# Mutations at the interface of a minibinder and a bacterial HIT family protein

The target is a bacterial HIT family protein, and the starting design is a 70-residue minibinder.

Target: MPRATNELYKGPGGTVVLPRKLFLDRADGGHLIVYPPKRVWEQSELSAVELAHWSFLVAAVGRAMIDVLPQLEGGCVNYFEAGNWALNDAAPPKGPKRALEHRRVHMHIFGRSRTAKHPAWRWGEAPKLPDYRDRNNWGKGFRPLEAKECSAIIKRARALLEGRYAAT

Starting design: MKYEVLVIQTVTGYDENGELLGQMSEVIVQEVDSEEDYSSDFDEEFEEEIKEDYGDNYKSKTEVAVDEID

Structure prediction before any mutation:
């Protein structure tokens, strides 16, 4: 069941969120999510203006993570949007899934550190994302980005949005 | 003068043997007139999620970042 997520920033491009349950540790690169300005099944359902602003926010956050987080020096970010392919009628709660609640575009942004220690995030290898059904074993012991890191990332992303990515 | 205050409350949960179960965070963003005028009380929904996942076996940490916005 979807719950309210931790919103760090809201603007024309959507919402930046610190996930409550993480796919990787902050030391290995950190994890943020960027939602578009409206709930859609597919990216192609966003208007041109919405898609542009969302794209700018996504890029600004990814760049800001690299700029702010020392563990990302010489590294990169990964942008991952998978849709909700795990949606099925047999999963709890049983029955037809309501599309607006279960099929929402969102962009995972994963920091990729050259010194990542967790085997799922080794530099030079494709990420090994968690099995959505095995939630109790994924995220165990992973640390979120810290408040000062999040604040600095949002501040930097805002600067990029107002400069490099200023909308017309 | 205005400030944007980011409060992150991180809860670390443990099982009955003291082994790490995981961590969760709650984020609160507030605009205040003084750097000291922010709230760090747990949200009721967050407290319920902590109890559901970790019971009473958890530790918490509060982190604050303050940014002047005027």
């Amino acid at each position: 069941m979807p719950r309210a997520t931790n919103e760090l920033y809201k603007g024309p491009g959507g919402t930046v969120v610190l996930p409550r349950k993480l796919f990787l540790d902050r030391a290995d690169g950190g994890h943020l999510i960027v939602y578009p300005p409206k709930r859609v099944w597919e990216q192609s359902e966003l208007s041109a203006v919405e898609l542009a602003h969302w794209s700018f926010l996504v890029a600004a956050v990814g760049r800001a993570m690299i700029d702010v987080l020392p563990q990302l020096e010489g590294g990169c970010v990964n942008y991952f949007e998978a849709g909700n392919w795990a949606l099925n009628d047999a999963a709890p709660p049983k029955g037809p899934k309501r599309a607006l609640e279960h099929r929402r575009v969102h962009m995972h942004i994963f920091g990729r550190s050259r010194t990542a220690k967790h085997p799922a995030w080794r530099w030079g290898e494709a990420p090994k994302l968690p099995d959505y059904r095995d939630r109790n074993n994924w995220g165990k012991g992973f640390r979120p980005l810290e408040a000062k890191e999040c604040s600095a990332i949002i501040k930097r992303a805002r600067a990029l949005l107002e400069g490099r990515y200023a909308a017309t | 003068m205005k400030y944007e205050v980011l409060v992150i409350q991180t809860v670390t949960g443990y099982d009955e043997n003291g082994e790490l179960l995981g961590q969760m965070s709650e984020v609160i963003v507030q605009e205040v007139d003084s750097e000291e005028d922010y709230s760090s009380d747990f949200d009721e929904e967050f407290e319920e999620e902590i109890k559901e996942d970790y019971g009473d076996n958890y530790k918490s940490k509060t982190e604050v970042a303050v940014d002047e916005i005027d």

The binder lies with three strands against a site made mostly of loops and a helix. Its Leu6, Ile8 and Val27 cover a nonpolar patch formed by target Leu8, Leu18, Ala147 and Cys150. Around this patch, binder Glu4, Glu49, Asp53 and Asp67 pair with the target's arginines and lysines.

All structures and outcomes here are computed predictions, with no binding measurements behind them. Each variant is compared with the working design, the best one so far.

## Glu4Val

Glu4Val is predicted to be tolerated but brings no gain, so it is set aside. Glu4, on the first strand, forms a salt bridge with target Arg158 that valine cannot make. The variant's placement on the target is uncertain, which leaves the value of that bridge in doubt.

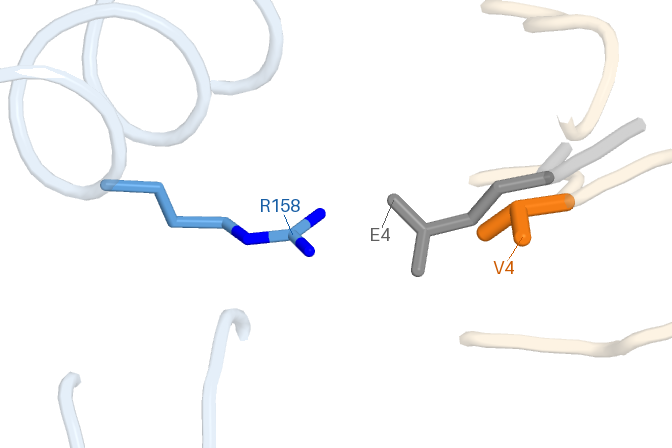
Glu4Val beside target Arg158, with the old side chain in gray, the new one in orange and the target in blue. Here and below, any dashes link polar atoms that lie close in one sampled model; only those that persist from model to model count as bonds in the text.

## Asp67His

With Asp67His, the modelled interface deteriorates. Asp67, on the third strand, pairs with target Lys155, and a largely neutral histidine is probably a poorer partner for lysine. No dependable pose emerges to check this, and aspartate stays.

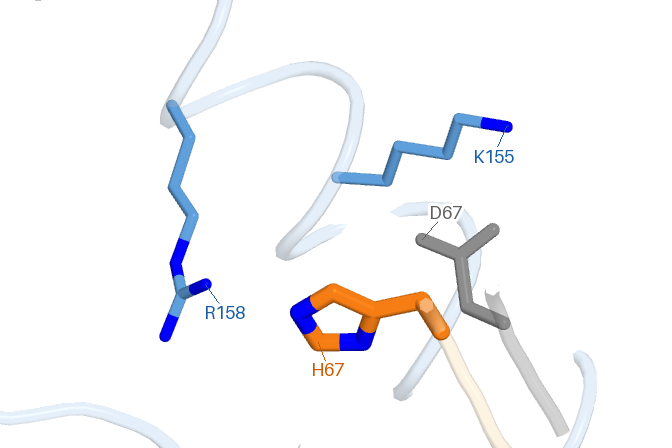
Asp67His with target Lys155 and Arg158.

## Phe46His

Phe46His is predicted to be harmless, with no benefit, and is not kept. Phe46, in the binder's helix, rests against target Arg20, whereas histidine finds no stable partner. New contacts elsewhere, including a backbone hydrogen bond from binder Val27 to target Thr5, may compensate.

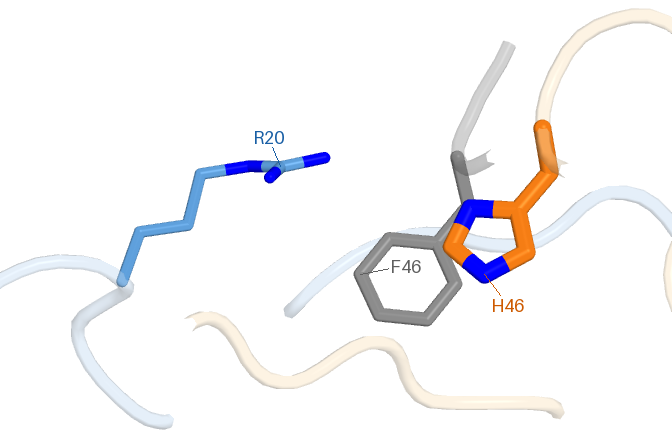
Phe46His with target Arg20.

## Ser25Pro

Ser25Pro outperforms the starting design in silico and becomes the working design. On the second strand, serine makes a backbone hydrogen bond to target Asn6 and touches Pro144. Proline keeps both and adds packing against target Leu18 and Arg20, suggesting that its nonpolar ring fills the space better. Binder Asp67 also gains a hydrogen bond to target Ser151.

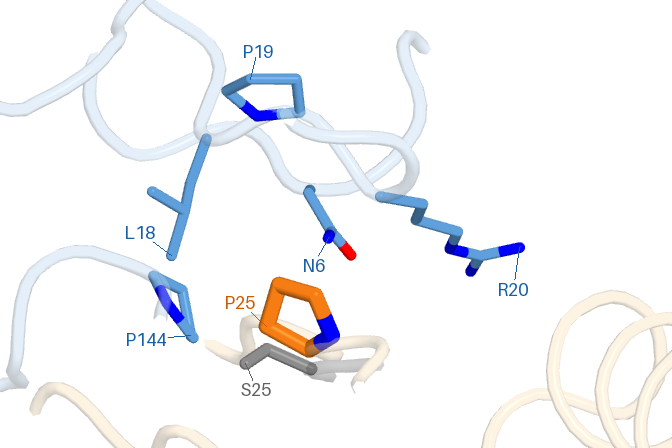
Ser25Pro among target Asn6, Leu18, Arg20 and Pro144.

## Glu4Gln/Asp67Ser

The modelled interaction gets weaker with Glu4Gln/Asp67Ser, and the pair is dropped. The salt bridges to target Arg158 and Lys155 disappear, as does the hydrogen bond to Ser151, and both neutral replacements only graze the target helix. Lost charge pairing is the likely cause, though the two effects cannot be separated.

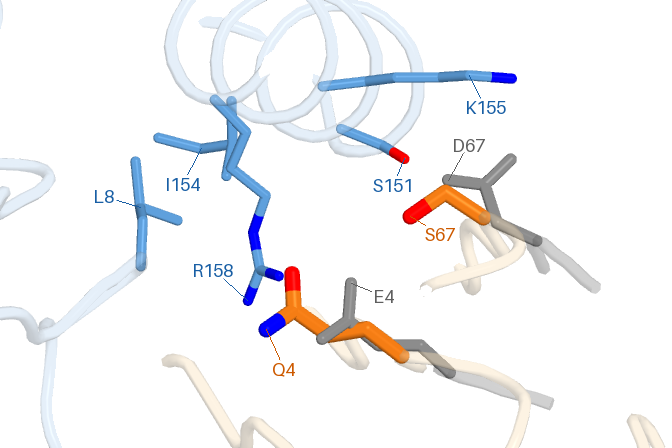
Glu4Gln/Asp67Ser with target Ser151, Ile154, Lys155 and Arg158.

## Met24Pro

Met24Pro is predicted to be harmful and is discarded. Methionine, on the second strand, leans on target Arg20, which proline hardly reaches. Despite some new packing nearby, binder Asp53 loses its salt bridge to target Lys21, and Asp67 its bond to Ser151. A second consecutive proline may distort the strand.

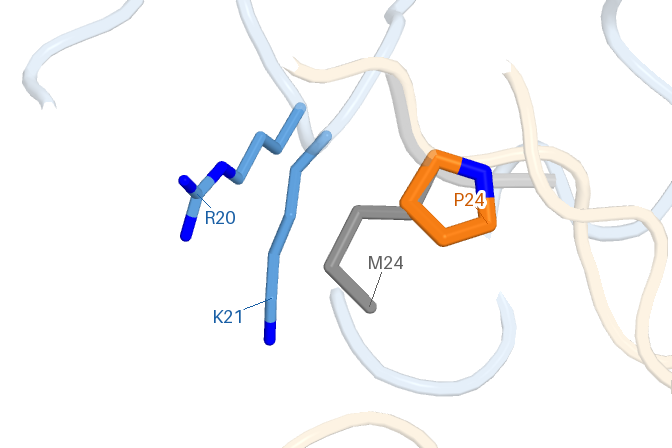
Met24Pro with target Arg20 and Lys21.

## Glu26Asp/Ala65Val

The modelled interface improves with Glu26Asp/Ala65Val, and both mutations join the working design. Glu26 only brushes target Asn6 and Arg20, but the shorter aspartate forms a salt bridge with Arg20. On the third strand, valine keeps alanine's contacts with target Ala147 and Lys148 and extends to Ser151. Either could account for the gain, which comes even as binder Leu6 loses touch with target Leu8 and Cys150.

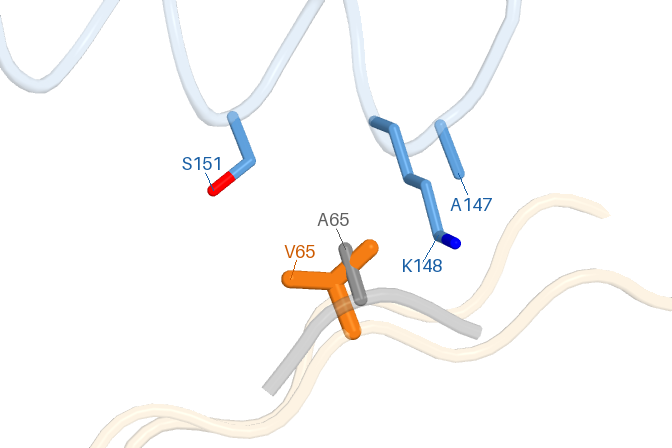
Ala65Val with target Ala147, Lys148 and Ser151.

## Glu45Gln

Glu45Gln leaves the modelled interface about as good as before and is not adopted. This helix glutamate merely skims target Arg3, and glutamine has no lasting contact, so the charge seems to contribute little.

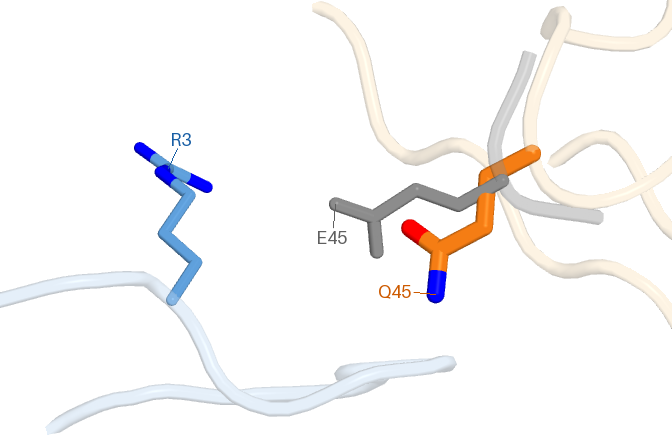
Glu45Gln with target Arg3.

## Gln23Ile

Gln23Ile is predicted to be advantageous and is carried forward. Glutamine, on the second strand, lies against target Arg143 and Pro144, while isoleucine lies against Gly141 and Arg143. A branched nonpolar side chain plausibly suits this loop's backbone and the aliphatic stem of its arginine, and it also favors a strand conformation.

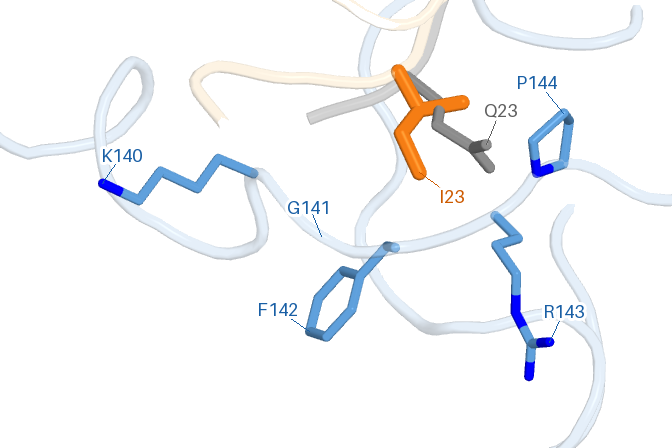
Gln23Ile along the target loop from Lys140 to Pro144.

## Leu6Tyr/Leu21Val

Leu6Tyr/Leu21Val underperforms by a wide margin in silico and is rejected. Leu6 packs against target Ala147 and Ser151, whereas tyrosine trades Ala147 for Leu8. Binder Ile8 loses target Leu18, and the bridge from binder Asp67 to target Lys155 breaks. Binder position 21 stays at the fringe of target Lys140 with either residue. Crowding by the aromatic ring is therefore the likelier explanation, although tyrosine is not tested alone.

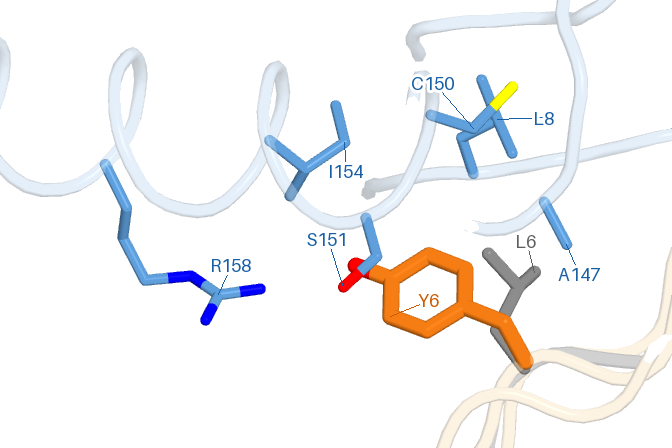
Leu6Tyr with target Leu8, Ala147, Ser151 and their neighbors.

## Gly22Pro

Gly22Pro makes the modelled interaction weaker, so glycine remains. Glycine scarcely meets target Lys140, while proline packs against it, and binder Leu20 and Ile23 gain contacts too. These additions do not explain the decline; the strand may need a backbone shape that proline cannot adopt.

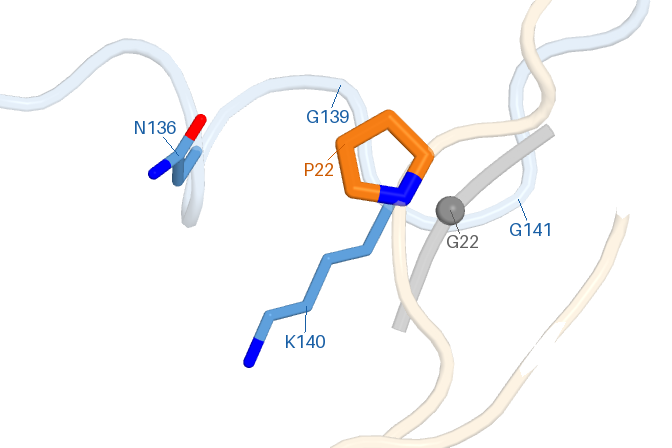
Gly22Pro near target Lys140 and Gly141.

## Met24Leu/Ile50Leu

Met24Leu/Ile50Leu is predicted to be tolerated, without advantage, and is left out. Leucine at position 24 packs against target Arg20, which methionine now only grazes, while helix position 50 has no regular target contact either way. The gain may be offset as binder Ile8 parts from target Leu18 and binder Glu49 loses its bridge to Arg20.

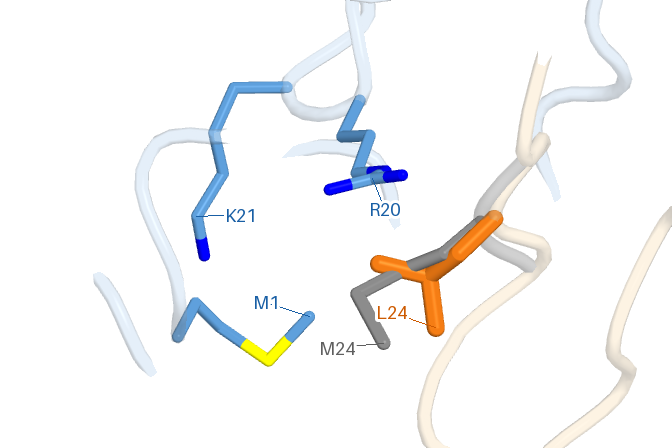
Met24Leu with target Arg20 and Lys21.

## Pro25Ser/Val65Ala

Restoring the starting residues with Pro25Ser/Val65Ala is predicted to be damaging, so proline and valine stay. Serine retains the backbone hydrogen bonds to target Asn6 and Arg20 and adds a bond to Asn6, but gives up packing against Leu18, Arg20 and Pro144. Alanine no longer reaches target Ser151. The extra hydrogen bond apparently cannot make up for the combined losses.

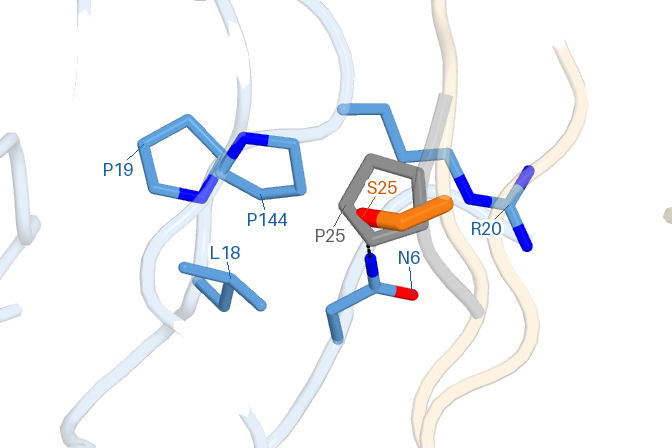
Pro25Ser among target Asn6, Leu18, Arg20 and Pro144.

## Met24Tyr/Pro25Gln

With Met24Tyr/Pro25Gln, the modelled interface deteriorates sharply, and neither mutation is kept. Met24 has only marginal contact with target Arg20 and Lys21, while Pro25 nestles among Leu18, Arg20 and Pro144. A long polar glutamine may fit that space badly, but tyrosine could share the blame, and the variant's pose is too uncertain to tell.

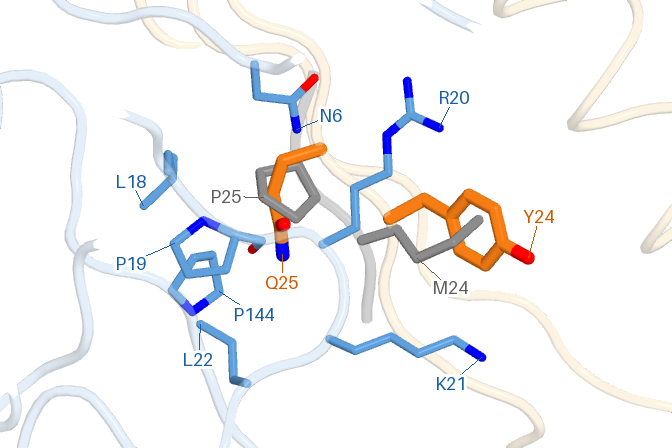
Met24Tyr/Pro25Gln with target Leu18, Arg20, Lys21 and Pro144.

## Glu47Lys

Glu47Lys is predicted to be neutral and is passed over. Neither side chain at this helix position engages the target, which probably explains why a charge reversal matters so little.

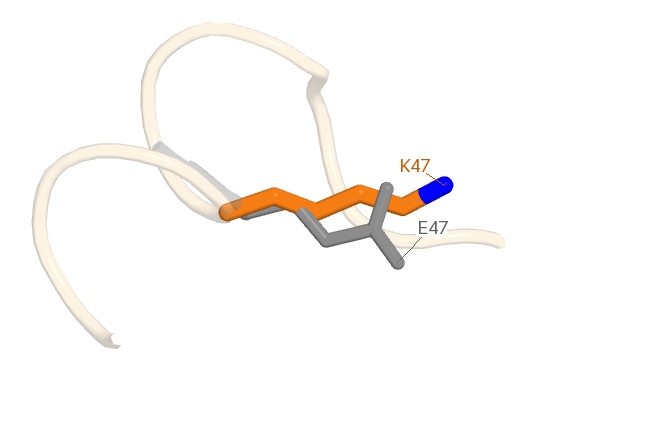
Glu47Lys, with no target residue close enough to show.

## Glu36Asn

Glu36Asn performs about as well as the working design in silico and does not replace it. This loop position makes no persistent target contact before or after. Binder Val29 loses its packing against target Leu8, at no evident cost.

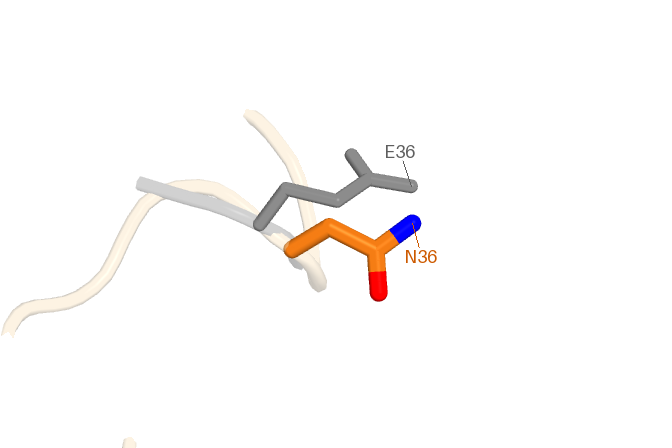
Glu36Asn, with no target residue nearby.

## Ile8Leu/Leu21Lys

Ile8Leu/Leu21Lys is predicted to be harmless but no better, and is not retained. Binder Ile8 touches target Leu18, Ala147 and Cys150, whereas leucine shifts to Glu146 and Ala147. Binder Leu6 picks up Cys150, perhaps compensating, although binder Glu63 loses its hydrogen bond to the Ala147 backbone. Binder position 21 still only brushes target Lys140.

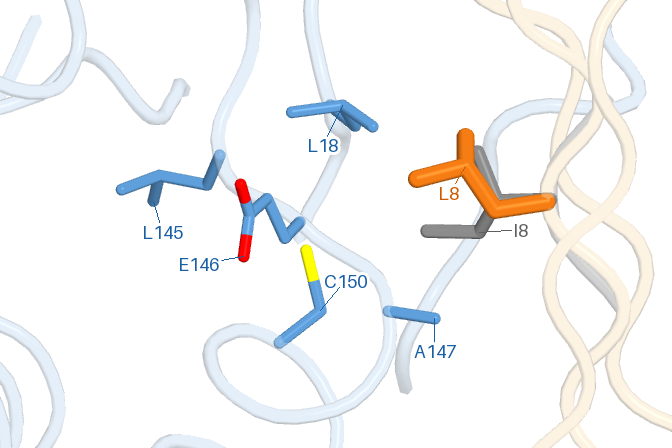
Ile8Leu with target Leu18, Glu146, Ala147 and Cys150.

## Val27Glu/Asp43Trp

The modelled interaction gets much weaker with Val27Glu/Asp43Trp, and the pair is discarded. Val27 makes a backbone hydrogen bond to target Asn6 and packs against Asn6, Leu8 and Leu18, while Asp43 sits in a loop with no stable target contact. Burying a charge against the leucines is the probable fault, but the variant cannot be placed reliably and tryptophan may contribute.

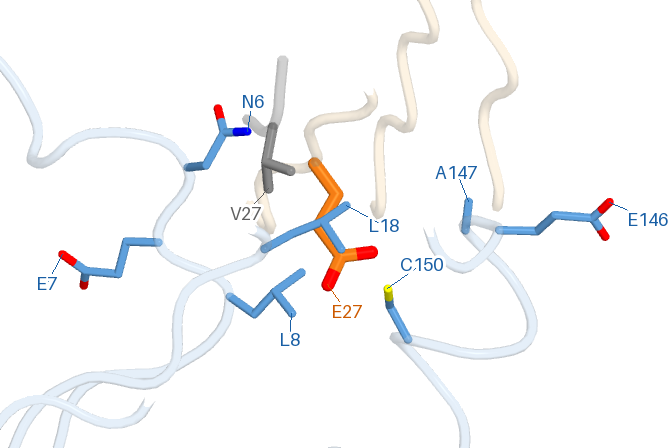
Val27Glu, laid onto the earlier design's pose, with target Asn6, Leu8 and Leu18.

## The final design

The best design overall carries Gln23Ile/Ser25Pro/Glu26Asp/Ala65Val. It far outperforms the starting design in silico, and its interface is predicted with confidence.

Final design: MKYEVLVIQTVTGYDENGELLGIMPDVIVQEVDSEEDYSSDFDEEFEEEIKEDYGDNYKSKTEVVVDEID

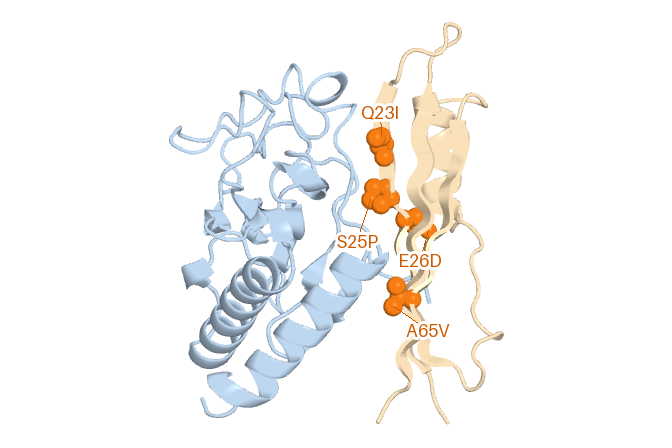
The final complex, with the target in pale blue, the binder in pale orange and the side chains that differ from the start as orange spheres.

## What this target wants from a binder

The predictions favor a center of modestly sized nonpolar side chains. Binder Leu6, Ile8 and Val27 cover the patch around target Leu8, Leu18 and Ala147. Pro25 fits between target Leu18, Arg20 and Pro144, Ile23 lies along Gly141 and Arg143, and Val65 meets the helix at Ala147, Lys148 and Ser151.

At the rim, they favor acids facing the target's basic residues: binder Asp26 and Glu49 at Arg20, Asp53 at Lys21, and Asp67 at Lys155. The case for binder Glu4 at target Arg158 is less clear. Binder positions 36, 45 and 47 tolerate the polar substitutions tried.

The models argue against proline at binder positions 22 and 24, and against losing the acid at 67. On the evidence of paired mutations, they also discourage a bulky aromatic at 6, a polar side chain at 25 and a charge at 27.